Side-chain substitutions in a nanobody designed against Cmr5

The target is the CRISPR type III-B/RAMP module-associated protein Cmr5 from Caloramator: MDKKKLLKEAESMVSFVKRNQYSNFFDHILNLIEIAENSSEDETERKQKFLKLLSLLKDDKNISILGGGKQVKQGLKDFIENHIMVRKYSDYQIANPRLQNLSLTELKYVFGWARRLAGK

The starting binder is a 122-residue nanobody (VHH): QVQLQESGGGLVQAGGSLRLSCAASGNISSFGNTGWYRQAPGKEREFVASIILGVVTLYADSVKGRFTISRDNAKNTVYLQMNSLKPEDTAVYYCAVGPGLRYRDPRFPSYWGQGTQVTVSS

A model of the two together, with the target as the first chain:
């Protein structure tokens, strides 16, 4: 795990939140990772379930069940679509080349730091 | 508001099976967590199984491989299929729904059924 590279990715995610004037939504993402980790013992299945959960939140009916205000929910949808770029083909993939090959453990590290750095 | 009513409990011998049902008066697909919890005599209520966003199923370690949660949105009903039952599965079983995605702590669900007794004899 290259923590220096991953911290730079976390800073990029915080920049996304700040330049779009969104609110910190990373707690929701970290909760989805925990759900995925607990749903399977297979690392490939865990990442697939995480990406499936993210993809479901692009749908308004699904994101509306989350806590937080409009700037949390709209920011999370935009982040999934335009920063992570979650896409469905035969399976779920990340189209962002800087994130595409990260393991779920590495993504958890990046999102954990992004939450801390984005603050309140 | 949602009202939940469990059914299908009863007395069964060890190794047997039961299927619990939970009928809801409100739209359960509007909740992020739909799940089953149980409380044995003298114990705290504990997580058994959950469906998150209608697609990801989660189970307590003690029931993995033996219990299956499912949901029928058209019938507004959630099920718990319990196979290979053991005496330690004896409890009152509750269905519950809650906002958000939290499932483990029984303090998270917002609406609860009245419970149905499951008794597993040796």
């Amino acid at each position: 795990m290259d923590k220096k590279k991953l911290l730079k990715e976390a800073e990029s995610m915080v920049s996304f939140v700040k330049r779009n004037q969104y609110s910190n939504f990373f707690d929701h993402i970290l909760n989805l990772i925990e759900i995925a980790e607990n749903s399977s013992e297979d690392e490939t299945e865990r990442k697939q379930k995480f990406l499936k959960l993210l993809s479901l939140l692009k749908d308004d009916k699904n994101i509306s069940i989350l806590g937080g205000g409009k700037q949390v929910k709209q920011g999370l949808k935009d982040f999934i679509e335009n920063h992570i770029m979650v896409r469905k083909y035969s399976d779920y993939q990340i189209a962002n080349p800087r994130l595409q090959n990260l393991s779920l453990t590495e993504l958890k590290y990046v999102f954990g730091w992004a939450r801390r750095l984005a603050g309140k | 508001q949602v009202q939940l009513q469990e059914s299908g409990g009863g007395l069964v011998q060890a190794g047997g099976s039961l299927r619990l049902s939970c009928a809801a008066s409100g739209n359960i697909s509007s909740f992020g967590n739909t799940g089953w919890y149980r409380q044995a005599p003298g114990k705290e209520r504990e997580f058994v199984a959950s469906i998150i966003l209608g697609v990801v199923t989660l189970y307590a370690d003690s029931v993995k491989g033996r219990f299956t949660i499912s949901r029928d949105n058209a019938k507004n009903t959630v099920y718990l299929q319990m196979n290979s039952l053991k005496p330690e599965d004896t409890a009152v079983y509750y269905c519950a729904v809650g906002p958000g995605l939290r499932y483990r702590d029984p303090r998270f669900p917002s609406y609860w059924g009245q419970g149905t007794q499951v008794t597993v004899s040796s």

The site is a mostly helical surface where target L32, I35, L53, L56, I65 and L66 offer hydrophobic side chains, alongside polar residues such as N38, S39 and K52. In the starting design, CDR2 lies against target I35, N38, S39, K52, L53, L56 and I65, while CDR3 meets target L32, I35, N38, I65 and L66. Numbering runs sequentially along each chain and follows no antibody scheme. All structures and outcomes here are computed, so read every effect on binding as a prediction. Each round alters the template, meaning the best design so far.

Round 1 makes P99->K in CDR3, where the proline only grazes target I65. The substitution is predicted to stabilize the complex, and K99 enters the template. The lysine also just grazes I65, and binder L53 loses its packing against target L56 and I65, so the contacts do not explain the gain.

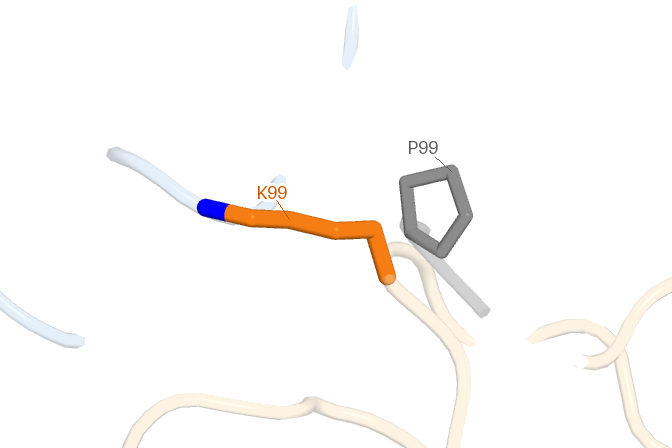
P99->K, with the old side chain gray and the new one orange; target residues, blue in the close-ups, are too distant to appear here. These views use one predicted model apiece and draw its polar contacts as dashes; only those that persist from model to model count as bonds in the text.

Round 2 tries F31->E in CDR1, at a phenylalanine on the fringe of target I65. The ranking is essentially unchanged, and the template keeps F31. The glutamate is equally peripheral. Binder L53 picks up target N62 and I65, and binder K99 settles against I65, with no net predicted benefit.

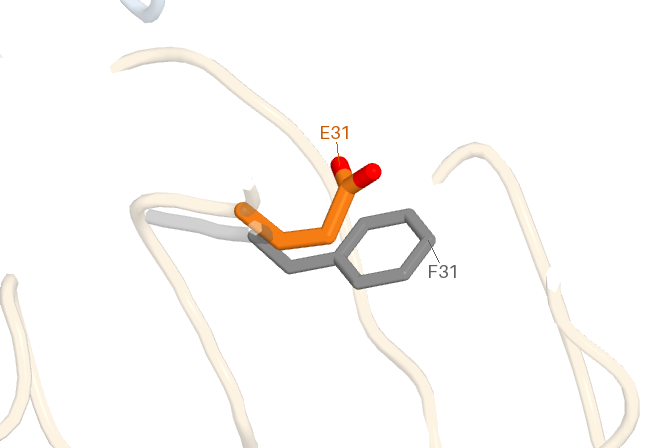
F31->E, with no target residue near enough to draw.

Round 3 makes L58->A in CDR2, shortening a leucine that rests on target I35, N38 and S39. The variant ranks far worse and is dropped. Alanine holds no steady contact, and binder L53 comes away from target L53. New packing by binder L101 and Y103 does not compensate, which suggests that position 58 needs more than a methyl group to cover this patch.

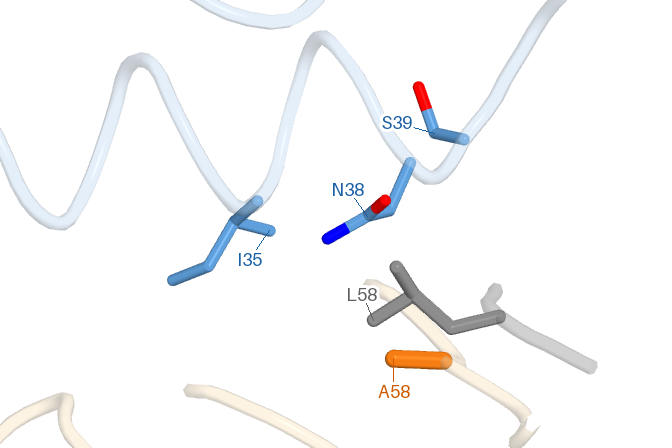
L58->A beside target I35, N38 and S39.

Round 4 returns to the binder phenylalanine that skims target I65, with F31->Y. By the score it is level with the template, which stays as it is. Tyrosine skims I65 in the same way. Since both an acid and another aromatic are tolerated, position 31 probably contributes little to the interface.

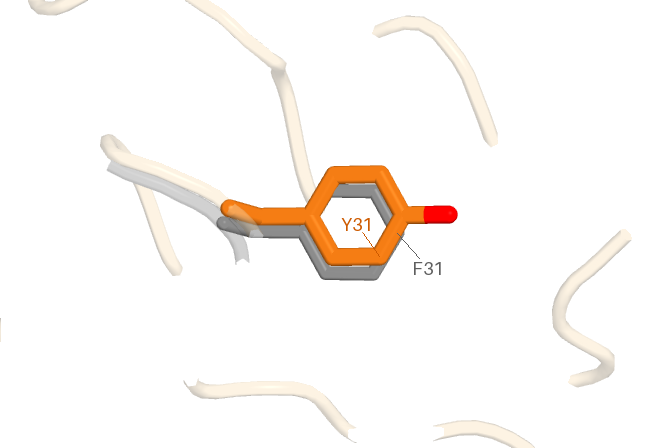
F31->Y, with no target residue within drawing distance.

Round 5 pairs T57->I with L58->V in CDR2. The threonine has only marginal contact with target S39, while the leucine covers target I35, N38 and S39. The model sees neither gain nor loss, and the pair is not carried forward. Binder I57 remains marginal, and V58 keeps I35 and N38 but gives up S39. Elsewhere, binder L53 and K99 gain target I65, and L101 gains target H28. Branched valine seems to preserve the packing that alanine cannot, although it is not tested alone.

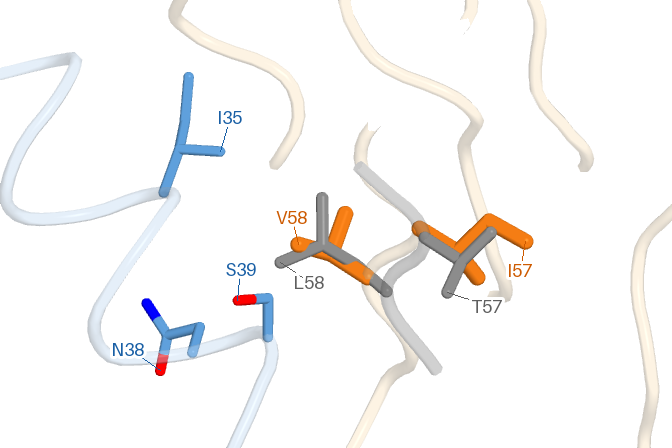
T57->I and L58->V with target I35, N38 and S39.

Round 6 combines L101->W and R104->Y in CDR3. In the template, the leucine sits against target I35 and L66, and the arginine scarcely reaches target N38. The result is a large predicted loss, and both are discarded. In the new pose, W101 lies against target H28 and G67. Y104 hydrogen-bonds to target H28 and N31 and packs against those residues, I35 and L66. Added contacts therefore need not improve a design. Tryptophan may be too bulky for the leucine's place, but its effect cannot be separated from the tyrosine's.

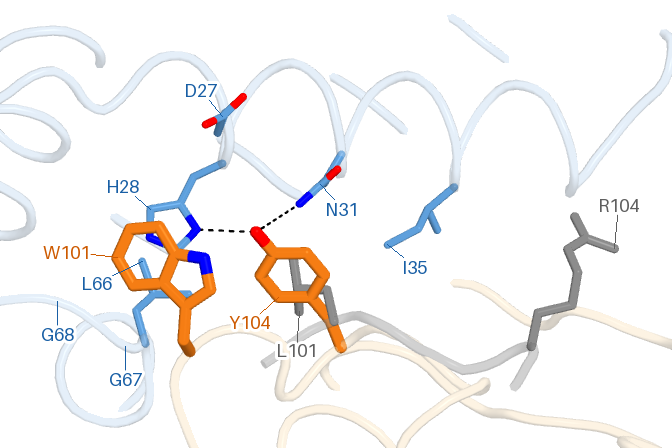
L101->W and R104->Y, with the old binder laid onto the new pose, near target H28, N31, I35, L66 and G67.

Round 7 makes F31->Y and G32->L in CDR1, where both old residues only brush target I65. This design ranks better and becomes the template, with both substitutions. Y31 stays at the edge, but the new binder L32 packs against target N62, I65 and L66. Binder L53 adds target L56 and N62, K99 adds target I65, and L101 loses target I35. Because F31->Y alone is neutral in round 4, the leucine is the likely source of the gain. It places a nonpolar side chain on a hydrophobic patch that glycine cannot cover.

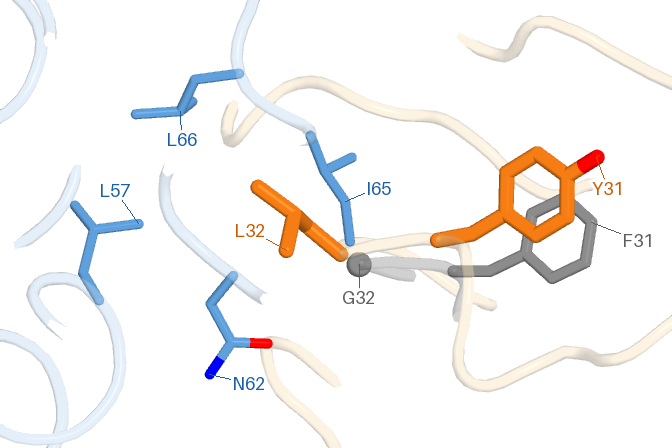
G32->L and F31->Y near target L57, N62, I65 and L66.

Round 8 puts L53->E into CDR2, replacing a leucine that lies against target L53, L56 and N62. By the model, the variant is far less likely to bind, and the leucine stays. No reliable pose emerges, so there are no new contacts to interpret. A plausible cause is the cost of stripping water from a carboxylate to set it among the target's leucines.

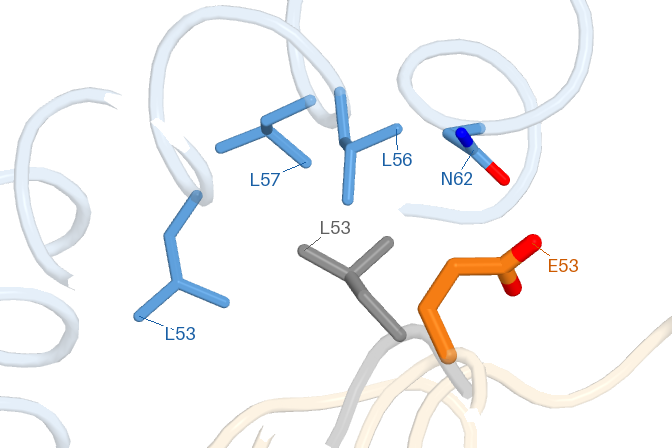
Binder L53->E laid onto the earlier pose, with target L53, L56, L57 and N62.

Round 9 tests L32->H at the CDR1 leucine covering target N62, I65 and L66. It is far inferior by the score and is set aside. Histidine retains only I65. Binder K99 loses that same target residue, and L101 trades target H28 and N31 for I35. With leucine apparently ahead of both glycine and histidine, simply having a side chain seems insufficient: a flat, polar ring probably fits this patch less well than an aliphatic group.

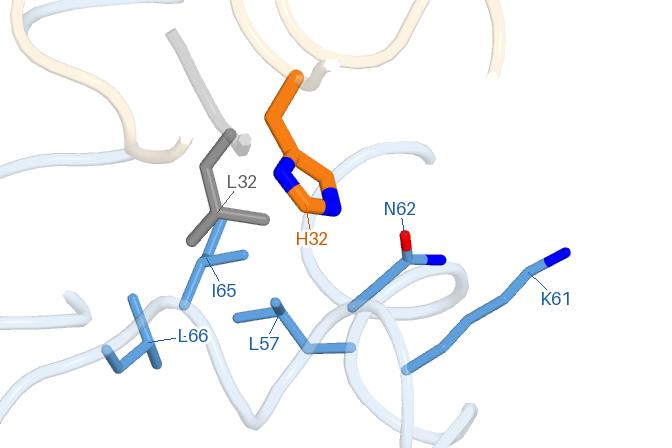
Binder L32->H among target L57, K61, N62, I65 and L66.

Round 10 introduces L53->R and L101->R together. Binder L53 contacts target L53, L56 and N62, and binder L101 contacts target H28, N31, L32 and L66. The pair is predicted to destabilize the complex greatly, so the template is unchanged. The model cannot place this nanobody with confidence. Long, charged side chains are probably a poor match for these largely nonpolar surfaces, though either substitution or both could be responsible.

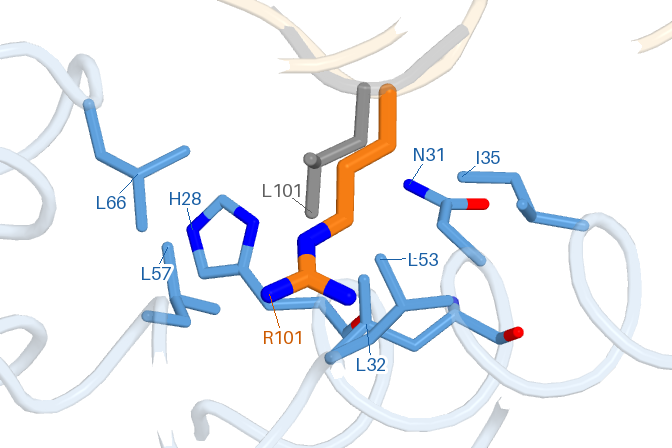
L101->R laid onto the earlier pose, with target residues including H28, N31, L32, I35 and L66.

Round 11 makes V55->D in CDR2 and R102->H in CDR3. The valine leans on target K52 and L56, while the arginine hardly meets target N31. The variant ranks worse and is not kept. D55 preserves both contacts and forms a salt bridge with K52, H102 stays peripheral, and binder L53 gains target L57. The salt bridge may not repay the cost of putting a charge beside target L56, but the loss could also come from removing the arginine.

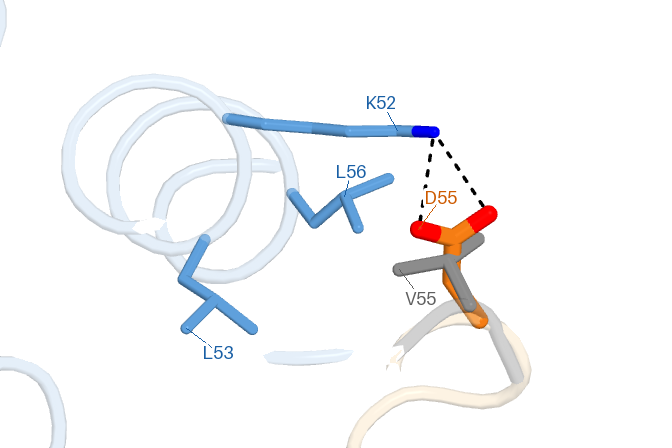
V55->D with target K52, L53 and L56.

Round 12 tries S29->M in CDR1, where serine makes only glancing contact with target I65. The prediction hardly moves, and the template retains S29. Methionine engages I65 no more than serine does, so the extra hydrophobic length appears to find nothing to cover.

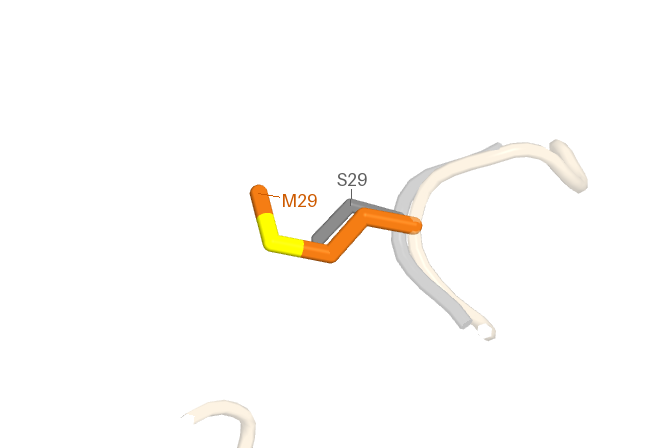
S29->M, with no target residue close enough to show.

Round 13 couples L53->Y with Y103->H. The binder leucine rests on target L53, L56 and N62, and the CDR3 tyrosine packs against target I35 and hydrogen-bonds to target N38. A large predicted loss follows, and neither substitution is retained. The pose is too uncertain to assign contacts. Tyrosine might crowd the leucine's site, and histidine might fall short of N38. Every variant that replaces binder L53 lacks a dependable pose, although only L53->E isolates that position.

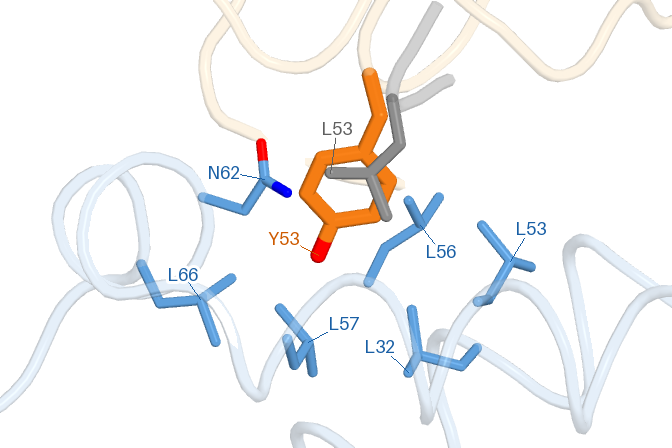
Binder L53->Y with target L32, L53, L56, L57, N62 and L66.

Round 14 makes L58->V in CDR2 and F108->A in CDR3. The leucine touches target I35, N38 and S39, whereas the phenylalanine has no lasting contact with the target. The combination is superior by the score, and both substitutions join the template. V58 holds I35 and N38, and A108 still has no steady contact. Interactions around target N38 rearrange: the backbone of binder Y59 hydrogen-bonds to it, binder framework K64 bonds to its backbone, and Y103 exchanges its hydrogen bond for packing. The smaller valine may allow a closer approach. However, L58->V brings no gain alongside T57->I in round 5 and F108->A is never tried alone, so neither can take the credit.

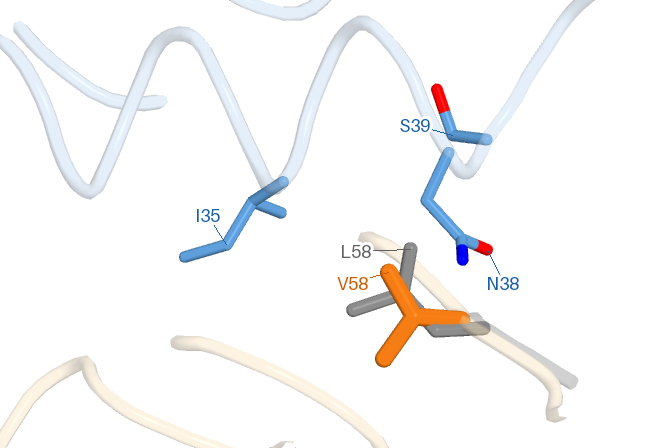
L58->V next to target I35, N38 and S39.

Round 15 makes I52->F in CDR2, at an isoleucine in contact with target I35. The variant ranks about level with the template, which keeps I52. Phenylalanine also packs against I35, and binder Y103 gains target E34. The position seems to have room for a larger hydrophobic group without benefiting from it.

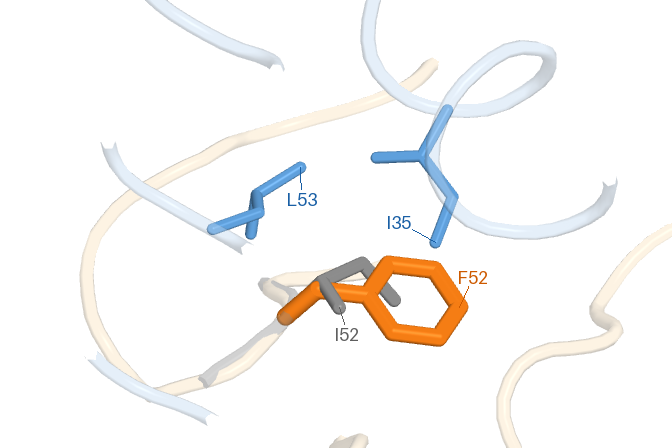
I52->F with target I35 and L53.

The best design overall is the template from round 14, carrying F31->Y, G32->L, L58->V, P99->K and F108->A. It ranks far better than the starting nanobody, and its interface is predicted with confidence.

Its sequence is: QVQLQESGGGLVQAGGSLRLSCAASGNISSYLNTGWYRQAPGKEREFVASIILGVVTVYADSVKGRFTISRDNAKNTVYLQMNSLKPEDTAVYYCAVGKGLRYRDPRAPSYWGQGTQVTVSS

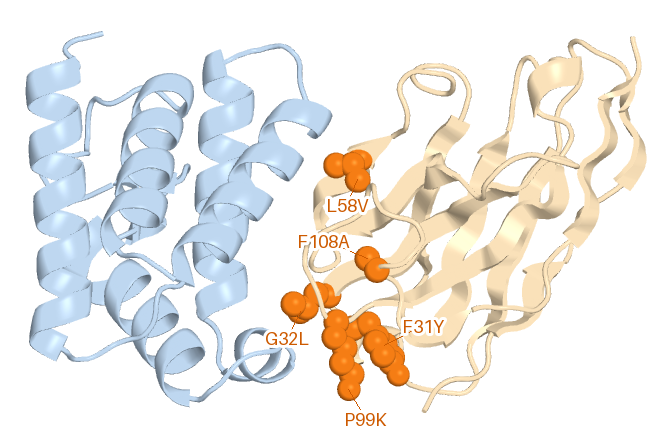
The whole final complex, with the target pale blue, the binder pale orange and the side chains that differ from the start as orange spheres.

Against this surface of Cmr5, the predictions favor medium-sized aliphatic side chains on the hydrophobic patches. Leucine is preferred at binder position 32, against target N62, I65 and L66, and at position 53, against target L53, L56 and N62. Position 58 accepts leucine or valine over target I35 and N38, and position 52 accepts isoleucine or phenylalanine on I35, which binder V56 also contacts. Paired substitutions give less direct support for keeping binder L101 against target H28, N31, L32 and L66, binder V55 against target K52 and L56, and binder Y103 against target I35 and N38.

Polar contacts complete the modelled interface, with binder Y59 and K64 hydrogen-bonding to target N38 and binder R104 forming a salt bridge with target E34. Lysine is favored over proline at binder position 99 for reasons the contacts leave open, while positions 29 and 31 tolerate the changes tried. The predictions disfavor alanine at 58, histidine at 32 and glutamate at 53. With less certainty about the cause, they also disfavor other charged or bulky aromatic replacements for binder L53 and L101, and aspartate at 55 even though it forms a salt bridge.